# Substitutions in a minibinder against a VOC domain-containing protein

The target is a VOC domain-containing protein: MAIRKTYARLWVDDLDASLSSLRPLVGAEPDLRFAFDEIELAAIGDFLVIAGPPEERARYGHGSATVIVDDLDAVVAGLTASGGEITTPEATSPTGRYLYARHAGGAEVEYVEWVPELVDRIIGSRAVRR

The starting minibinder is: SEEEEKKELEEFMKWVKVVREAFEKEFNENGGKISMRVGLALQVVKDYYEEHKELFEKYGIDISDYNWLMKNAKEAGYV

The two are predicted to dock like this:
């Protein structure tokens, strides 16, 4: 069971302003940037930045983190064994499998098993799997 | 190698078909609305093709699913 990437979720009013401040701290350009409806999103370093009107941003999830994993079933088993619970049932999309879970202690996290196309495109190779 | 390169592009096109099928299903079932996750997949499809366009052309890979997807997504305002 391996975490590929952990994104801290940031909800902001202005994507360009946020990227301008994050880019020098991260030392890299965004790995992903796109617009959807009234929302703009960017993945930069370990941040997933979500911009748009407050009401629209709220529709695209909750919790403090999005965690990309290799094996969602193993994550569910580990969470359940540790006193966590699934708060949004697993669903599947062209991007992969995903769910929301609450850890013991109250943290709510989105867990996503991305398809290889997204892992390769957005994350790339992780040194730990060598 | 050219064999590995061509195979990678063909595997990508298999995924493009999955994206096309999901786009078509959601668009038709939800009054022209698609999910954000299909929207993300569209962006990845578009970017990958644009970055590898010369290779798709070089190997003569069938991109009809890509063409359909971009045409319909553009008309709907998603790309």
């Amino acid at each position: 069971m391996a975490i590929r990437k952990t994104y801290a979720r940031l909800w902001v009013d202005d994507l360009d302003a946020s990227l301008s401040s994050l880019r020098p701290l991260v030392g890299a350009e965004p790995d992903l940037r796109f617009a959807f409806d009234e929302i703009e999103l960017a993945a930069i370093g370990d941040f997933l930045v979500i911009a748009g009107p407050p009401e629209e941003r709220a529709r695209y999830g909750h919790g403090s983190a999005t965690v990309i994993v290799d094996d969602l079933d193993a994550v569910v088993a580990g969470l359940t064994a540790s006193g966590g619970e699934i708060t949004t049932p697993e669903a599947t999309s062209p991007t992969g499998r995903y769910l929301y879970a609450r850890h013991a202690g109250g943290a709510e996290v989105e867990y996503v098993e991305w398809v290889p196309e997204l892992v390769d495109r957005i994350i790339g190779s992780r040194a730990v799997r060598r | 190698s050219e064999e590995e390169e061509k195979k990678e592009l063909e595997e990508f096109m298999k995924w493009v078909k999955v994206v096309r099928e999901a786009f078509e299903k959601e668009f038709n079932e939800n009054g022209g609305k698609i999910s954000m996750r299909v929207g993300l997949a569209l962006q990845v499809v578009k970017d990958y093709y644009e970055e590898h366009k010369e290779l798709f052309e070089k190997y003569g890979i069938d991109i009809s699913d890509y063409n359909w997807l971009m045409k319909n997504a553009k008309e709907a305002g998603y790309v």

Every effect reported here rests on an interface score from structure prediction, so structures and outcomes alike are computed, not measured.

## Helix 2 and the target's Arg121 and Glu110

The first variant combines V18E and D47E. The binder's Val18, in helix 1, only grazes target Pro94, while its Asp47, in helix 2, forms a salt bridge with target Arg121. The pair is predicted to bind more tightly and becomes the running best. Glu18 stays peripheral, whereas Glu47 keeps the bridge and also packs against Arg121. Its extra reach may help, though neither substitution is tested alone.

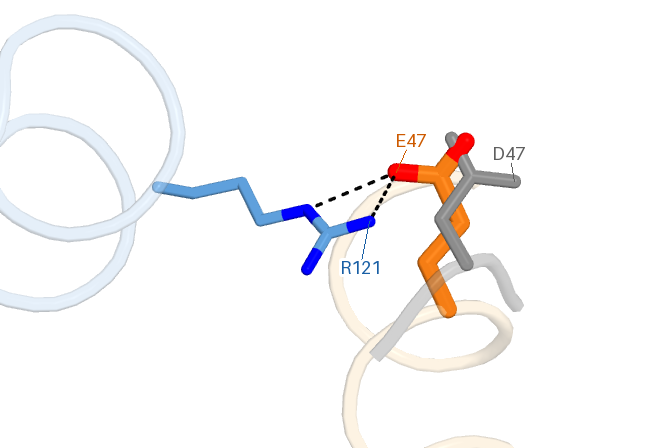
D47E beside target Arg121, with the old side chain in gray, the new one in orange and the target in blue. Throughout, dashed lines are the polar contacts of just the one model drawn; the text goes by what most predictions agree on, which may be fewer bonds.

R37I replaces a helix 2 arginine that lies against target Ser93 and Tyr98 and pairs with Glu110. This variant is far inferior by the score. No reliable bound arrangement emerges, so one can only suspect that a branched, nonpolar side chain is a poor partner for Glu110.

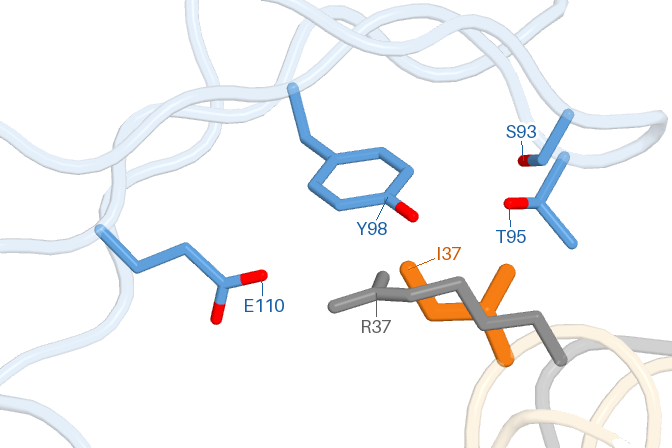
R37I with target Ser93, Thr95, Tyr98 and Glu110.

R37H puts a ring in place of that same arginine. Predicted binding tightens, and the substitution is carried forward. His37 sits against target Tyr98 and Val112 and hydrogen bonds to Glu110, while binder Trp15 and Val19 gain packing on target Pro94. A compact polar ring seems to suit this partly hydrophobic site.

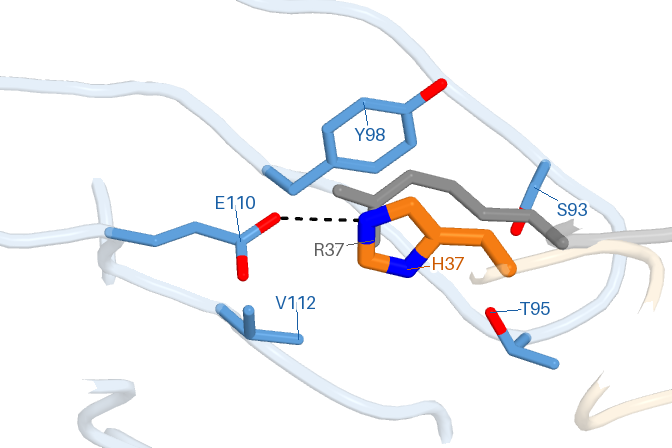
R37H among target residues including Tyr98, Glu110 and Val112.

V44S alters a helix 2 valine resting on target Leu118. The result is inferior to the running best by the score. Ser44 hardly reaches the leucine, and a small hydroxyl side chain probably covers this greasy patch poorly.

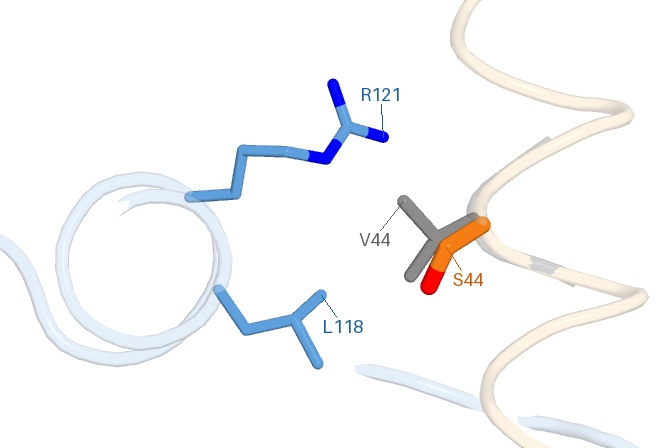
V44S near target Leu118 and Arg121.

With E51S, the residue replaced is the binder's other salt bridge partner for target Arg121. The variant is predicted to bind more weakly. Ser51 makes no lasting contact, and binder Glu47 loses its bridge too, suggesting that the two acids hold the arginine together.

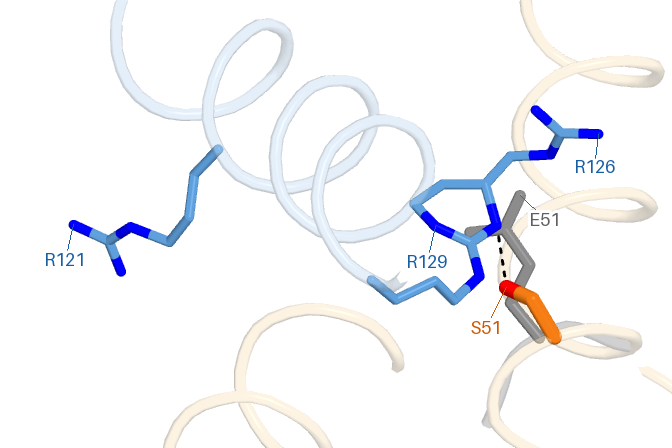
E51S with target Arg121, Arg126 and Arg129.

## Along the target's Phe34 to Asp37

V79E changes the binder's last residue, which has no stable contact with the target. It proves superior by the score and joins the running best. Glu79 forms a backbone-to-backbone hydrogen bond with target Ala35, and binder Met36 and Leu40 pick up target Leu48 and Leu118, respectively. Anchoring the tail to this strand is a plausible benefit, although the contacts do not explain why glutamate promotes it.

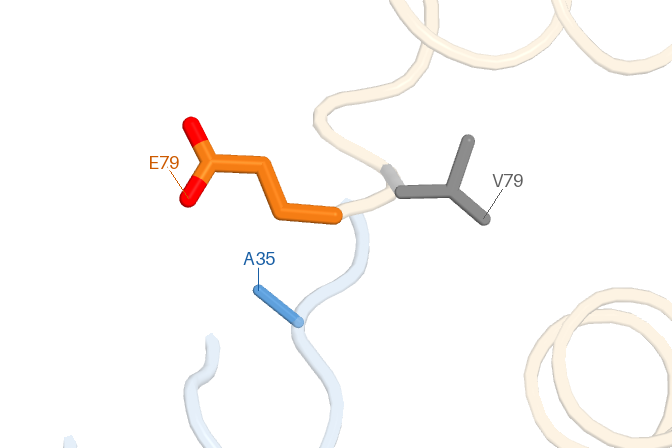
V79E beside target Ala35.

Next come K33H and E79V together. The binder's loop residue Lys33 touches target Asp37 and pairs with Glu56, close to the like-charged Arg59; its Glu79 holds target Ala35. Modelled binding weakens. His33 hydrogen bonds to Asp37 but lacks the salt bridge, and Val79 lets go of the strand. Reverting position 79 could account for the decline, leaving the histidine's effect uncertain.

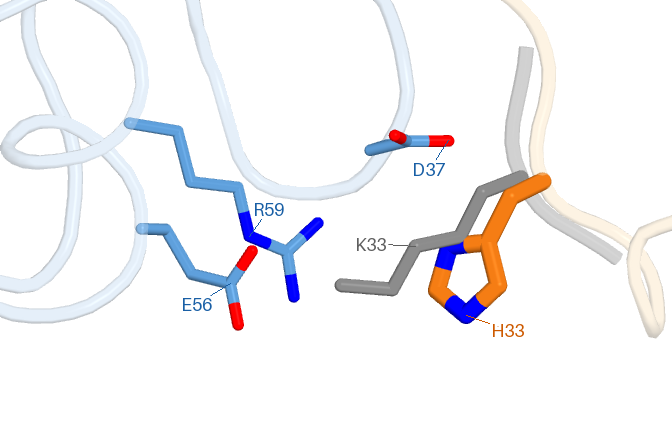
K33H with target Asp37, Glu56 and Arg59.

G39W adds a large side chain to helix 2, where glycine just brushes target Phe34. By the score, it is markedly inferior. Trp39 meets target Phe36, but binder Ile34 loses that ring, and binder Lys33 loses target Asp37 and Glu56. The indole likely displaces the binder's own loop.

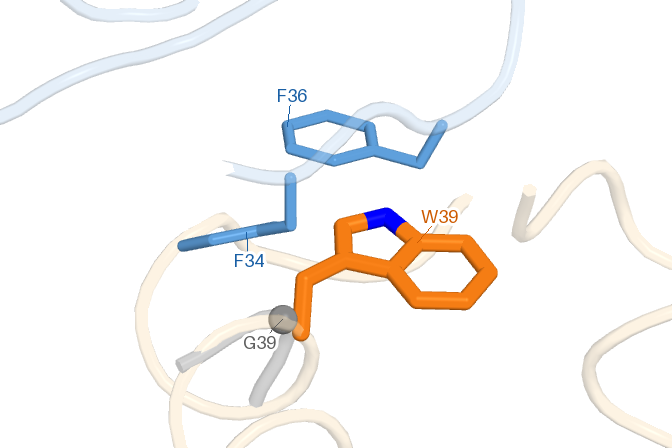
G39W next to target Phe34 and Phe36.

Another variant pairs E18M with I34L. Binder Glu18 skims target Pro94, while binder Ile34 lies on target Phe36 and bonds through its backbone to Asp37. Weaker binding is predicted. Met18 remains marginal; Leu34 keeps the hydrogen bond but loses Phe36, and the backbone bonds from binder Ala76 and Glu79 disappear. Side-chain shape at 34 is the likelier cause, though this variant does not isolate it.

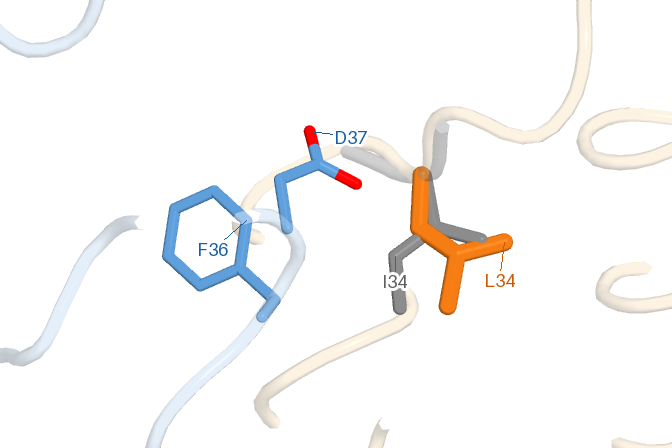
I34L beside target Phe36 and Asp37.

E79K reverses the charge of the terminal residue, whose backbone pairs with target Ala35. The score places it as inferior to the running best. Lys79 touches Ala35 and forms a salt bridge with target Glu40, but the backbone pairing goes, as does binder Ile34's bond to target Asp37. The new ion pair apparently cannot repay those losses.

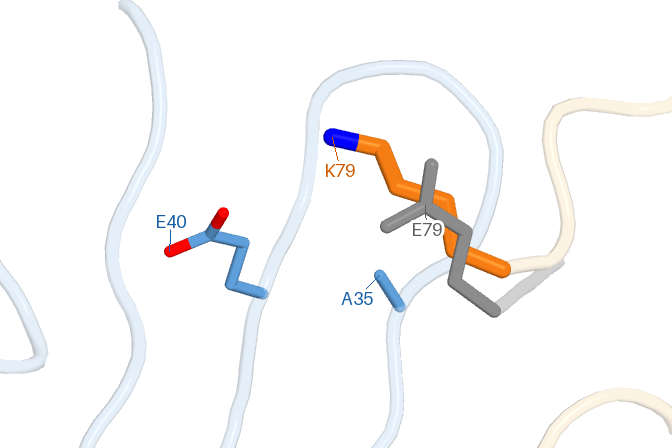
E79K with target Ala35 and Glu40.

V19E and E79T together change the helix 1 valine on target Pro94 and the glutamate bonded to target Ala35. This combination is far inferior by the score. The binder cannot be placed with confidence, so there are no contacts to interpret. A charge against proline, a loosened tail, or both might be responsible.

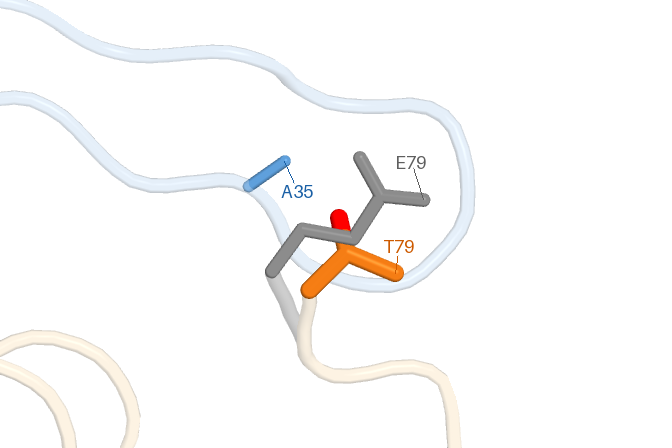
E79T near target Ala35.

## The binding face of helix 2 and its neighboring loop

E47K and E51L replace both binder acids that bridge to target Arg121. Predicted binding becomes much weaker. Lys47 lies against target Ile122 instead, and Leu51 finds no steady partner. As with E51S, the arginine appears to need negative charge opposite it.

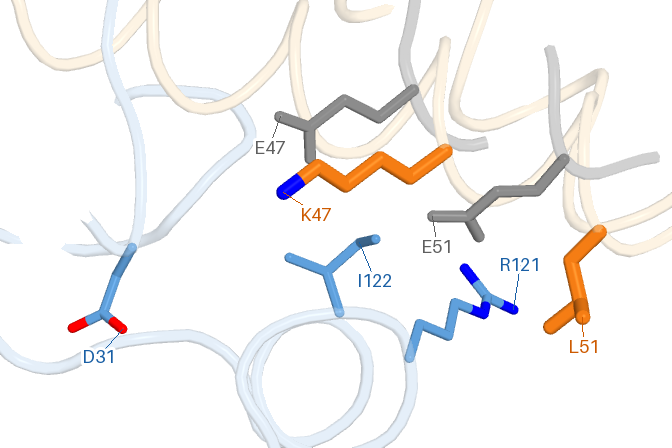
E47K and E51L with target Asp31, Arg121 and Ile122.

I34M changes only the loop isoleucine that contacts target Phe36 and Asp37. It comes out inferior by the score. Like leucine, methionine retains the backbone bond to Asp37 but gives up Phe36, which suggests that isoleucine's beta-branched shape matters beyond its hydrophobicity.

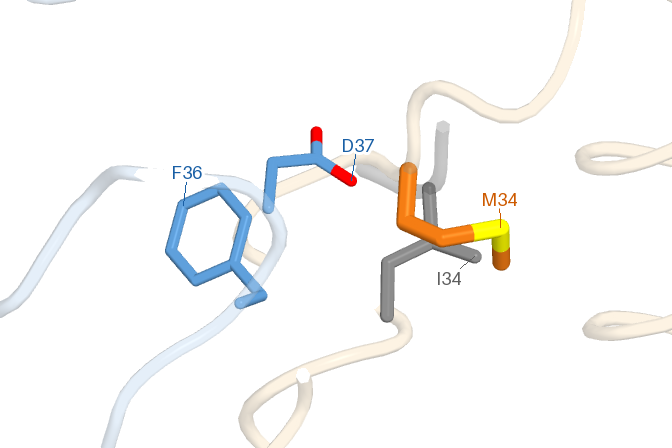
I34M beside target Phe36 and Asp37.

H37K exchanges the histidine that sits on target Tyr98 and Val112 and bonds to Glu110. The variant is expected to bind far more weakly. Lys37 recreates the original arginine's contacts, salt bridge included, but misses Val112, and binder Trp15 and Val19 lose their packing on target Pro94. With arginine, lysine and isoleucine all behind histidine, the site seems to prefer a polar ring to either charge or grease alone.

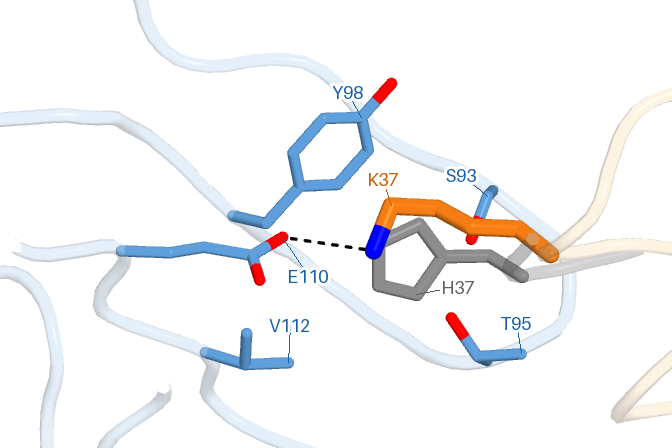
H37K among target residues including Ser93, Tyr98, Glu110 and Val112.

L40F arrives with A76L. Binder Leu40 nestles among target Leu32, Phe34, Thr95, Trp114, Leu118 and Ile122, and binder Ala76, in helix 3, shares a backbone hydrogen bond with target Asp37. Much weaker binding is predicted. Phe40 keeps the same neighbors, but Leu76 disengages, and binder Ile34 and Glu79 lose their backbone bonds. Extra bulk at either position could be shifting the binder off the target's edge.

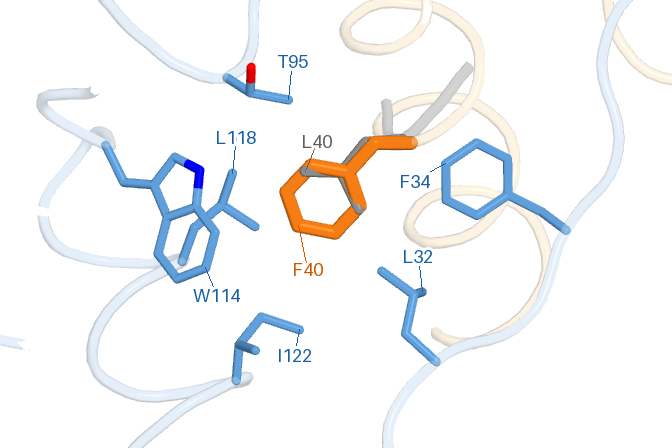
L40F surrounded by target Leu32, Phe34, Thr95, Trp114, Leu118 and Ile122.

Q43F and E47W put aromatics where binder Gln43 touches target Phe34 and binder Glu47 pairs with target Arg121. The pair is inferior by the score. Phe43 spreads across target Leu32, Arg33 and Phe34, and Trp47 lies on Arg121 without a salt bridge, while binder Leu40 loses target Leu32 and Ile122. The added surface probably fails to offset the lost charge pairing and disturbed packing.

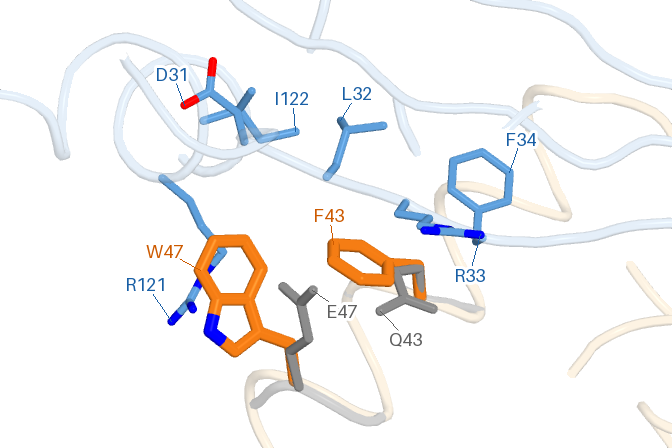
Q43F and E47W with target residues including Leu32, Arg33, Phe34 and Arg121.

## The whole interface

The best design overall carries V18E, R37H, D47E and V79E. It is far superior to the start by the score, and its interface is predicted with confidence.

Its sequence is: SEEEEKKELEEFMKWVKEVREAFEKEFNENGGKISMHVGLALQVVKEYYEEHKELFEKYGIDISDYNWLMKNAKEAGYE

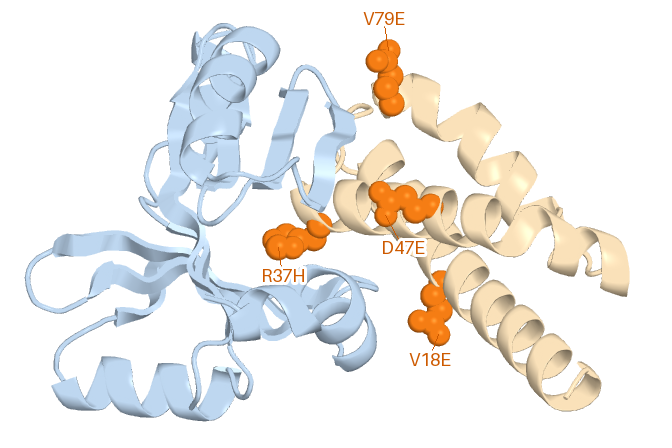
The final complex, with the target in pale blue, the binder in pale orange and the side chains that differ from the start as orange spheres.

The predictions favor a hydrophobic center on binder helix 2: Leu40 in the pocket that includes target Phe34 and Trp114, Val44 on target Leu118, and Met36, never varied, against target Phe36, Leu41, Leu48 and Tyr60. Alongside it they favor histidine at binder position 37 for target Tyr98, Glu110 and Val112, and acids at 47 and 51 for target Arg121.

Around that center, binder Trp15, Val19 and Ala22 cover target Pro94, and binder Lys33 pairs with target Glu56. Isoleucine is preferred at binder position 34, against target Phe36, as is glutamate at 79, with backbone bonds from positions 34, 76 and 79 fastening onto target Asp37 and Ala35. The predictions argue against serine at 44 or 51, lysine or isoleucine at 37, tryptophan at 39, and new bulk or salt bridges that cost the binder its existing packing and backbone bonds.